Editing a minibinder against RuvC

The target was the crossover junction endodeoxyribonuclease RuvC from Pseudomonadota.

Target sequence: MIILGIDPGLQHTGWGVVSYENAHLKYLAGGVIHSNAKDTMAHRLKTLHDGLAKVIDVYKPNSIGIEEVYVNSNPRTSLKLGQARGMGFLAAANAMVDIHEYSPKEIKKGLVGTGNADKTQVDFMVKTLLPGVVMESNDMSDALAVAICHAHSLKSSLFNLKSMR

Starting minibinder sequence: QSSFFFFIKNLSPEDQRELKELFREIKERNGTDLNLTDEELVRLIRFFTGLSSSLSVEVDVSAYTKEDLENIRKFFVEDPFYIFFIQ

Backbone model:
């Protein structure tokens, strides 16, 4: 099973791809899609969409996890984050791949076992759970955390379906 | 305050006891200077990843490179939370 995690952002959108097979997580790929601040909003959003669509086409994930947006103290930043996040949903829909949202607390709980983990604990768990990972940025690390959380959630859903038989 | 301190504070008494025993063994070998062997580092990795394995995800420690181990070691060296357990 191949899982894509997305950490949305207008200037930097993090992405991470993992596989889950035989009770093991494996790092497959990760990176950051950059938009140019000198471009129009429409071109920036197209850059994010096209970058995510390319990742989906190359790695063919079975499912996608994306971090929930939350409103911060700057409404303009929150709106731009929502616009950038919309490109993840559009790319998933065009590829007919399911996409699921996770709160920061759910992501932390999925990695560390508690929703009160800090960034250092999350980064530690990403590095220990994914041998061979090379972290290029915090955006990539956060996207891999989403992917791991989603892997755990999908495993639980598959177990529940088997139990219903 | 130490990032790992909040993590450790929320552990079960059994998990805290296991972690304290591990650092007590390290202290007996090295005194107060934390120079983790690769074996000791793997034990810490298995301890912390075991806490997240409620969903039965297992880490293949044989897949770690020396660079992986060194990058993970920095988390423990830069945050000497263990001092609270070995005094």
């Amino acid at each position: 099973m191949i899982i894509l995690g997305i950490d949305p952002g207008l200037q930097h959108t993090g992405w991470g791809v993992v596989s889950y097979e035989n009770a093991h997580l494996k790092y497959l790929a990760g990176g950051v899609i950059h938009s140019n601040a000198k471009d129009t909003m429409a071109h920036r959003l197209k850059t994010l969409h096209d970058g995510l669509a390319k990742v989906i086409d190359v790695y063919k994930p079975n499912s996608i996890g994306i971090e929930e947006v939350y409103v911060n103290s700057n409404p303009r930043t929150s709106l731009k984050l929502g616009q950038a996040r919309g490109m993840g949903f559009l790319a998933a829909a065009n590829a007919m791949v399911d996409i699921h949202e996770y709160s920061p607390k759910e992501i932390k709980k999925g990695l560390v076992g508690t929703g009160n983990a800090d960034k250092t604990q999350v980064d530690f768990m990403v590095k220990t759970l994914l041998p061979g990972v090379v972290m290029e940025s915090n955006d990539m690390s956060d996207a891999l955390a989403v992917a791991i959380c989603h892997a755990h959630s999908l495993k639980s859903s598959l177990f529940n379906l088997k139990s219903m038989r | 305050q130490s990032s790992f301190f909040f993590f450790i504070k929320n552990l079960s008494p059994e998990d805290q006891r296991e972690l304290k025993e591990l650092f007590r063994e390290i202290k007996e070998r090295n005194g107060t200077d934390l120079n983790l062997t690769d074996e000791e580092l793997v034990r810490l990795i298995r301890f912390f990843t075991g806490l997240s394995s409620s969903l039965s995800v297992e880490v293949d420690v044989s897949a770690y490179t020396k660079e992986d181990l060194e990058n993970i070691r920095k988390f423990f060296v830069e945050d000497p939370f263990y001092i609270f357990f070995i005094q």

Every structure and every change in binding described here was computed, not measured.

1. Consider the binder edit glutamate 58 to aspartate, which was predicted to worsen binding relative to the starting design. Glu58 sat in a loop and formed a backbone-to-backbone hydrogen bond with the target's Ala23. Aspartate kept the negative charge on a shorter side chain, yet the variant could not be placed reliably on the target. A backbone bond does not obviously need the longer side chain, so the contacts left this loss unexplained. The starting design remained the running best.

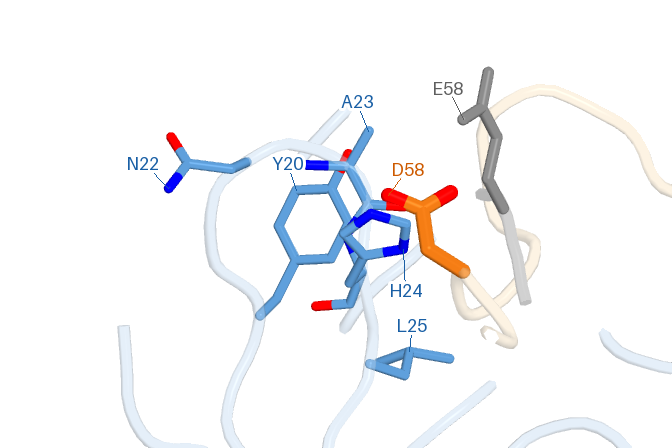
Glutamate 58 (old side chain, gray) to aspartate (new, orange), overlaid on the earlier pose beside target residues (blue) including Asn22, Ala23 and His24. The close-ups each come from a single predicted structure, whose polar contacts are dashed; some don't hold up in repeat predictions, and the text doesn't count them.

2. Changing phenylalanine 75 to arginine gave a large loss of predicted affinity. From the binder's fourth helix, Phe75 had rested against the target's Thr120, Asp123, Phe124 and Lys127. With arginine there, no convincing binding arrangement emerged. A flexible, positively charged side chain was probably a poor substitute for a flat nonpolar ring beside Phe124, particularly with the positive Lys127 nearby. The edit was dropped.

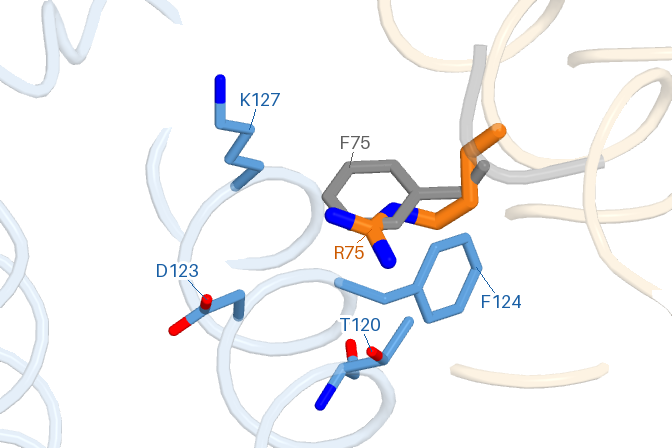
Phenylalanine 75 to arginine, overlaid on the earlier pose, with the target's Thr120, Asp123, Phe124 and Lys127.

3. Swapped into the running best together, leucine 55 to alanine and aspartate 68 to glutamine impaired predicted binding. The binder's loop residue Leu55 had leaned on the target's His152 and hydrogen bonded through its backbone to Lys155. Asp68, in the fourth helix, had hydrogen bonded to the backbone of the target's Gly132. The variant's placement was uncertain. Trimming leucine may have removed useful nonpolar surface, but this trial could not separate the two edits, and neither was kept.

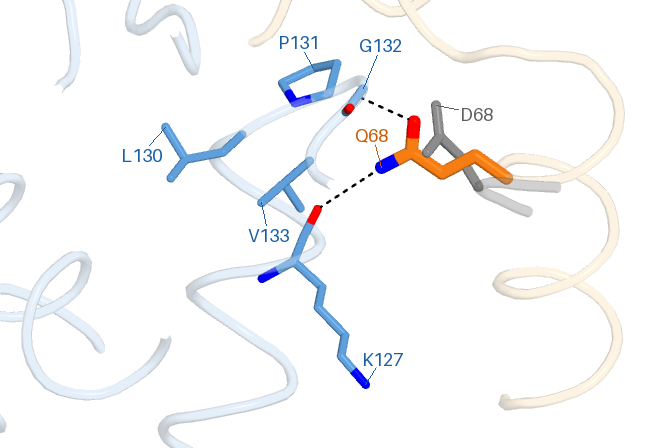
Aspartate 68 to glutamine, near the target's Lys127, Leu130, Pro131 and Gly132.

4. The serine 52 to phenylalanine variant's predicted affinity stayed about level with the running best. Ser52, in the binder's third helix, had made a hydrogen bond to the backbone of the target's Leu111. The new ring instead settled against the target's Val112 and Met125. Elsewhere, the binder's Ser3, Phe7 and Phe75 lost touch with the target's Asp118, Val112 and Asp123, respectively. The added packing may simply have offset these losses, and serine stayed.

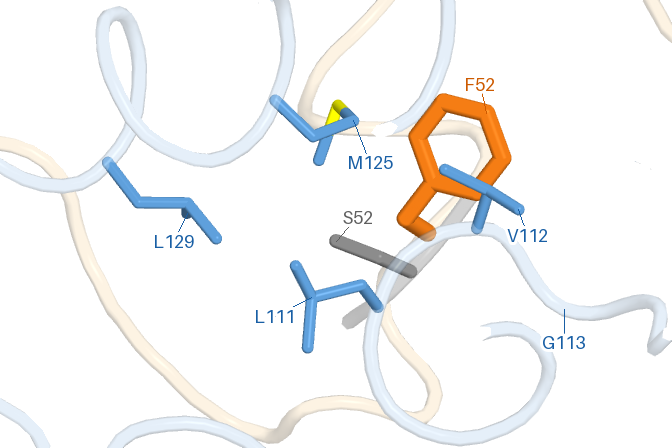
Serine 52 to phenylalanine, with the target's Leu111, Val112, Met125 and Leu129.

5. Pairing aspartate 68 to serine with phenylalanine 75 to arginine was expected to weaken the complex greatly. The original residues had supplied the hydrogen bond to the target's Gly132 and packing around its Phe124, and the variant had no dependable pose. Arginine at position 75 had already caused a large predicted loss alone, so it was probably enough to explain this one. The serine brought no evident rescue, and both edits were discarded.

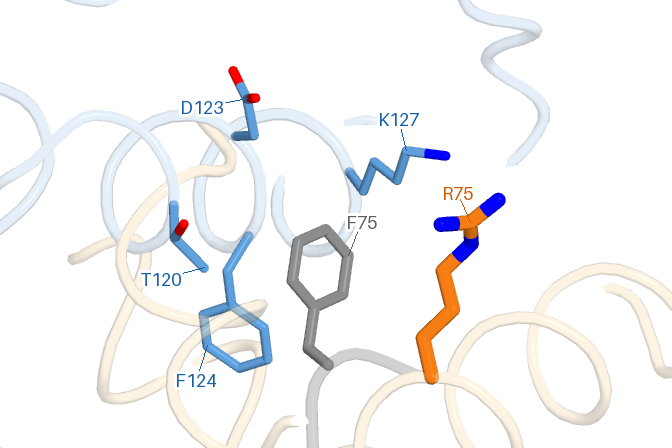
Phenylalanine 75 to arginine in the double variant, laid onto the earlier pose by the target's Thr120, Asp123, Phe124 and Lys127.

6. The phenylalanine 75 to alanine mutant was classed by the prediction as strongly affinity-reducing. Alanine removed the ring that had covered the target's helix from Thr120 to Lys127, and the binder again found no clear position. This was a useful comparison with arginine, because alanine added neither charge nor bulk. Since both fared badly, the simplest inference was that losing the ring's packing did the damage. Phe75 was retained.

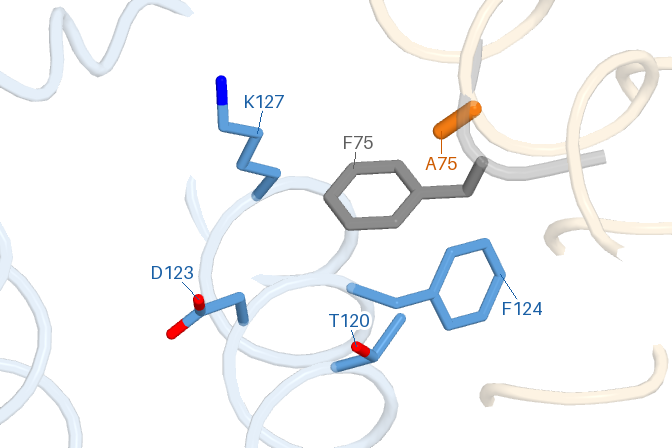
Phenylalanine 75 to alanine, superimposed on the earlier pose, with the target's Thr120, Asp123, Phe124 and Lys127.

7. Consider serine 52 to valine, leucine 55 to methionine, serine 56 to aspartate and asparagine 71 to glutamate, which together improved predicted binding. Val52 traded the hydrogen bond to the target's Leu111 for nonpolar contact with Met125. In the binder's loop, the longer, flexible Met55 still touched the target's His152 and also reached Gly110 and Leu111. Ser56 had only grazed the target, whereas Asp56 formed a salt bridge with its Lys155 and a backbone hydrogen bond to Tyr20. In the fourth helix, Glu71 paired with the target's Lys127, where Asn71 had had no consistent partner. The binder's first helix also adjusted: Phe6 and Phe7 gained contact with the target's Thr114 and Met125, while Ser3 let go of Asp118 and Thr120. Better packing or charge pairing could have contributed, but no single edit could take the credit. All four entered the running best.

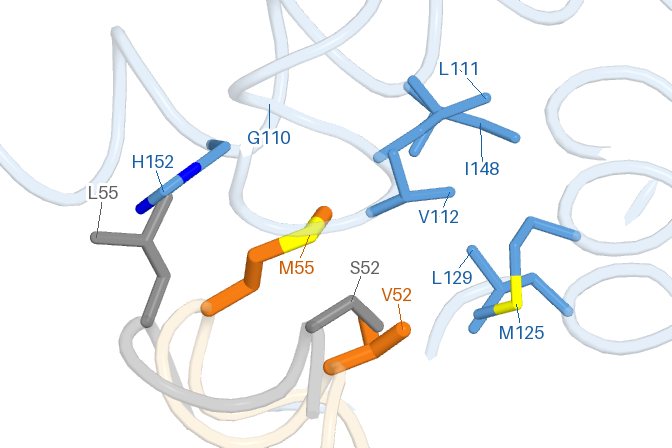
Leucine 55 to methionine and serine 52 to valine, among the target's Gly110, Leu111, Met125 and His152.

8. The variant with serine 54 to glycine and valine 57 to leucine showed a gain in predicted affinity. Both positions lay in the loop after the binder's third helix. Val57 had touched the target's Leu25, and the longer leucine extended that contact to Tyr20 and Ala23. Position 54 only brushed the target before and after, but its neighbor Ser53 gained a backbone hydrogen bond to the target's His152. The binder's Ala63 and Thr65 also engaged the target's Gly132, while the salt bridges made by Asp56 and Asp68 disappeared. Leucine may have filled the nonpolar patch better, and glycine may have let the loop relax. Both were carried forward.

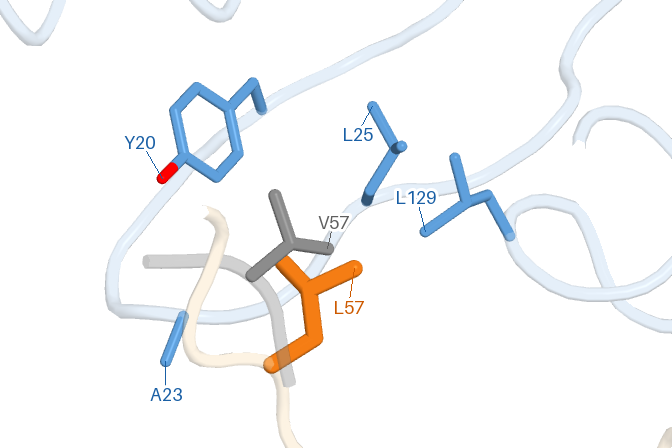
Valine 57 to leucine, with the target's Tyr20, Ala23, Leu25 and Leu129.

9. Introduced into the running best, aspartate 56 to glycine, leucine 57 to tyrosine, isoleucine 72 to leucine and phenylalanine 75 to isoleucine impaired modelled binding. The binder shifted on the target. Tyr57 kept contact with the target's Leu25 but left Tyr20 and Ala23 for Leu129, Ile148 and His152, hydrogen bonding to the backbones of Gly110 and Ile148. Gly56 made a backbone hydrogen bond to the target's Lys155. In the fourth helix, Leu72 and Ile75 both still met the target's Phe124, though Leu72 exchanged Thr128 for Lys127. Losing the Phe75 ring was a plausible cause, given the earlier trials, but it was not isolated here. New contacts did not add up to a better design, and the set was rejected.

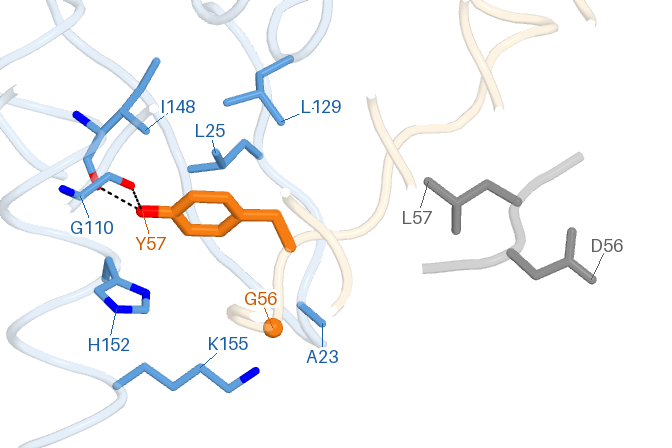
Leucine 57 to tyrosine and aspartate 56 to glycine, with the old binder laid onto the new pose near the target's Leu25, Gly110, Leu129, Ile148, His152 and Lys155.

10. The aspartate 68 to glutamine variant's computed affinity roughly matched the running best. By this stage the binder's Asp68 was resting against the target's Lys127. The longer, neutral glutamine hydrogen bonded to the target's backbone at Lys127, Leu130 and Gly132 and touched Pro131. Other contacts came and went, with the binder's Phe7 losing the target's Met125. Hydrogen bonds at an interface replace bonds to water, which may be why these brought no net benefit. The result also pointed toward Ala55 as the problem in trial 3, although the surrounding design had changed. Asp68 stayed.

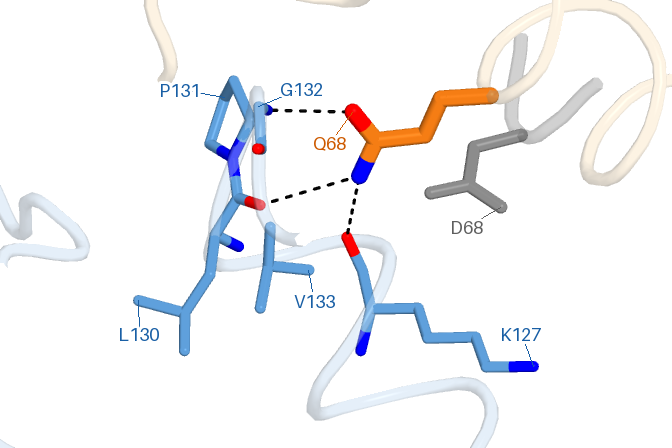
Aspartate 68 to glutamine, beside the target's Lys127, Leu130, Pro131, Gly132 and Val133.

11. Reverting glutamate 71 to asparagine was expected to strengthen the complex. Glu71 had lain against the target's Phe124 and formed a salt bridge with Lys127, whereas asparagine only skimmed Phe124. Away from the edit, the binder's Gly54 gained a backbone hydrogen bond to the target's His152. Perhaps the salt bridge had not repaid the cost of holding a charge beside a nonpolar ring. The reversion became the running best, suggesting that the gain in trial 7 had come from the other edits.

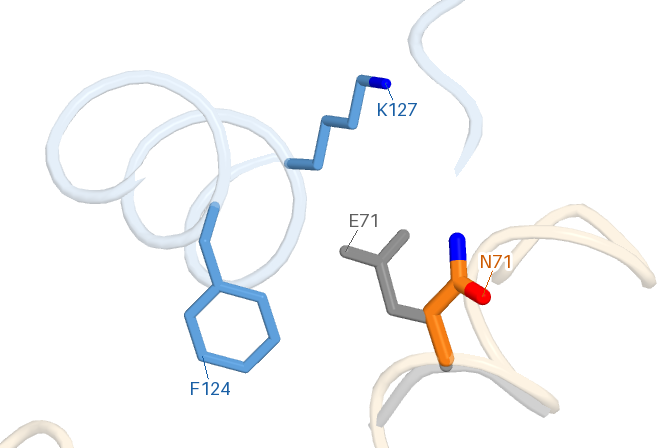
Glutamate 71 to asparagine, with the target's Phe124 and Lys127.

12. The prediction classed the phenylalanine 85 to lysine mutant as affinity-enhancing. This position lay in a loop near the binder's C-terminus, and neither side chain made lasting contact with the target, so the interface did not explain the gain. Lysine generally suits a water-exposed site better than phenylalanine, and an indirect effect on the binder itself was possible. The edit was carried forward.

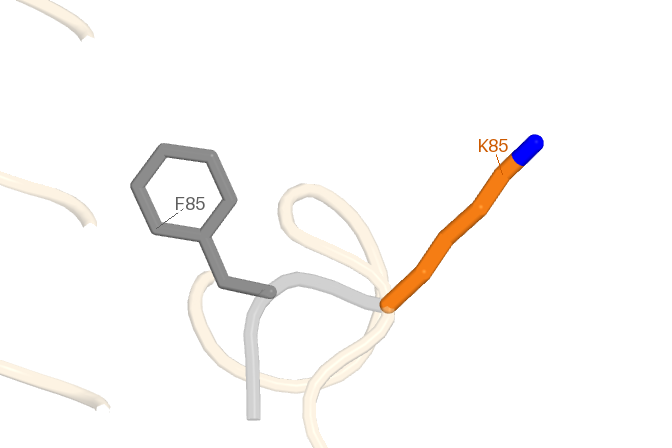
Phenylalanine 85 to lysine, with no target residue near enough to be drawn.

13. Consider threonine 49 to valine with asparagine 71 to glutamate, which sharply worsened predicted binding. Valine resembles threonine in shape but lacks its hydroxyl group, and this third-helix position moved from the target's Leu129 to Met125. Glu71 regained its salt bridge with the target's Lys127, and the binder's Asp68 formed one too. However, the pose shifted, and the binder's Phe6 came away from the target's Val112, Thr114 and Ala117. That lost packing may have outweighed the charge pairs. Glutamate had already compared poorly with asparagine in trial 11, and valine's own share remained unknown. Neither edit was kept.

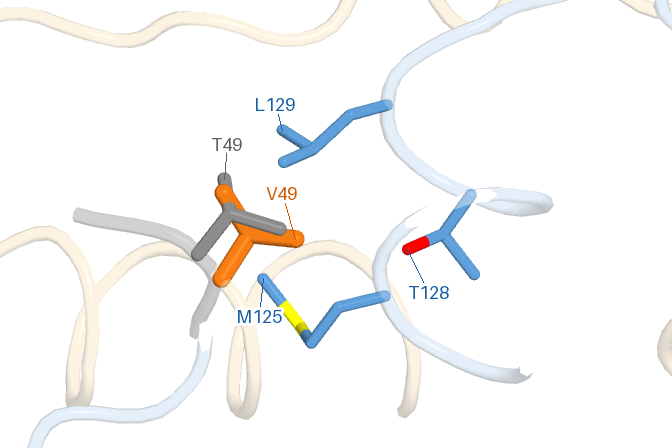
Threonine 49 to valine, near the target's Met125, Thr128 and Leu129.

14. Combining phenylalanine 6 to tyrosine, phenylalanine 48 to leucine, leucine 57 to phenylalanine and alanine 63 to leucine led to a large loss of predicted affinity. From the first helix, Phe6 had nestled among the target's Val112, Thr114, Ala117 and Gln121, while Phe48 in the third helix had met the target's Met125. In the loop, Leu57 had covered the target's Tyr20, Ala23 and Leu25, and Ala63 had sat against its Pro131 with a backbone hydrogen bond to Gly132. No trustworthy pose was found for the variant. An added hydroxyl, a lost ring or crowding in the loop could each have been responsible, and all four edits were dropped.

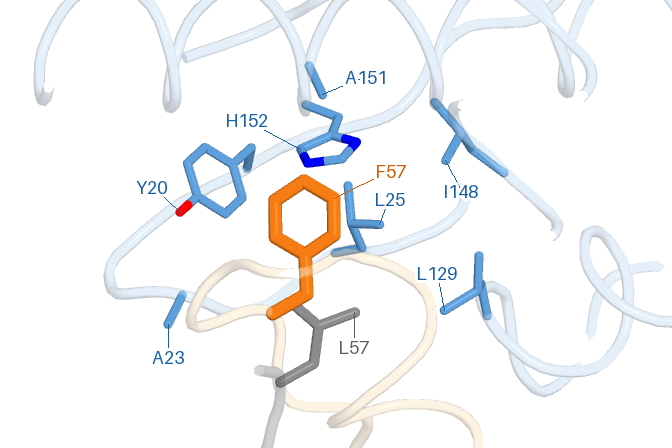
Leucine 57 to phenylalanine, among target residues including Tyr20, Ala23, Leu25 and His152.

15. The tyrosine 64 to tryptophan variant's predicted affinity sank far below the running best. In the binder's loop, Tyr64 had done two jobs, lying against the target's Thr128 and Pro131 and hydrogen bonding to the Thr128 backbone. With tryptophan, the binder could not be positioned with confidence. The larger ring system lacks tyrosine's hydroxyl and probably could not reproduce that combination of fit and bonding. Tyr64 was retained.

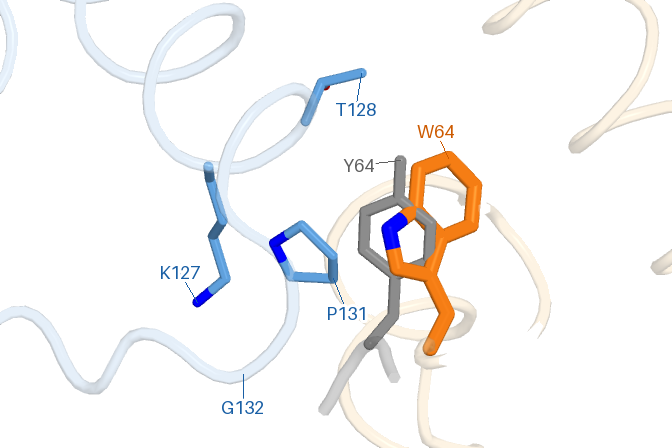
Tyrosine 64 to tryptophan, with the target's Lys127, Thr128, Pro131 and Gly132.

The best design overall was the one from trial 12, which was predicted to bind far better than the start. It carried serine 52 to valine, serine 54 to glycine, leucine 55 to methionine, serine 56 to aspartate, valine 57 to leucine and phenylalanine 85 to lysine.

Final sequence: QSSFFFFIKNLSPEDQRELKELFREIKERNGTDLNLTDEELVRLIRFFTGLVSGMDLEVDVSAYTKEDLENIRKFFVEDPFYIFKIQ

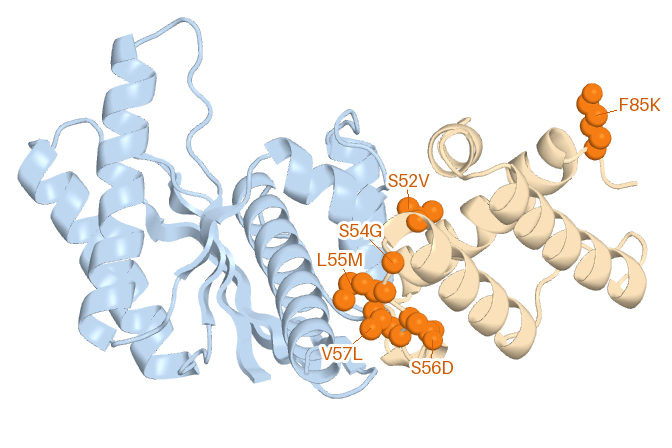
The whole final complex, with the target in pale blue, the binder in pale orange and the side chains that differ from the start as orange spheres.

Against this target, the predictions favored nonpolar cover for the helix bearing Phe124, Met125, Thr128 and Leu129, supplied by the binder's Phe7, Phe48, Thr49, Ile72 and Phe75. The binder's Phe6 and Val52 extended that cover to the target's Val112. The clearest preferences, each backed by single edits, were phenylalanine at position 75, tyrosine at 64 and, for less obvious reasons, glutamate over aspartate at 58 and lysine over phenylalanine at 85.

In the binder's loop, the favored designs placed flexible nonpolar side chains, Met55 and Leu57, on the target patch formed by Tyr20, Leu25 and His152. The small residues Ser53, Gly54 and Ala63 offered backbone hydrogen bonds to the target's His152 and Gly132. These preferences were less certain, because none was tested alone.

The predictions argued against removing the ring at binder position 75, enlarging the one at 64, or choosing glutamate over asparagine at 71 for the sake of a salt bridge. Overall, they favored preserving aromatic and nonpolar packing over adding polar contacts around the target's Lys127.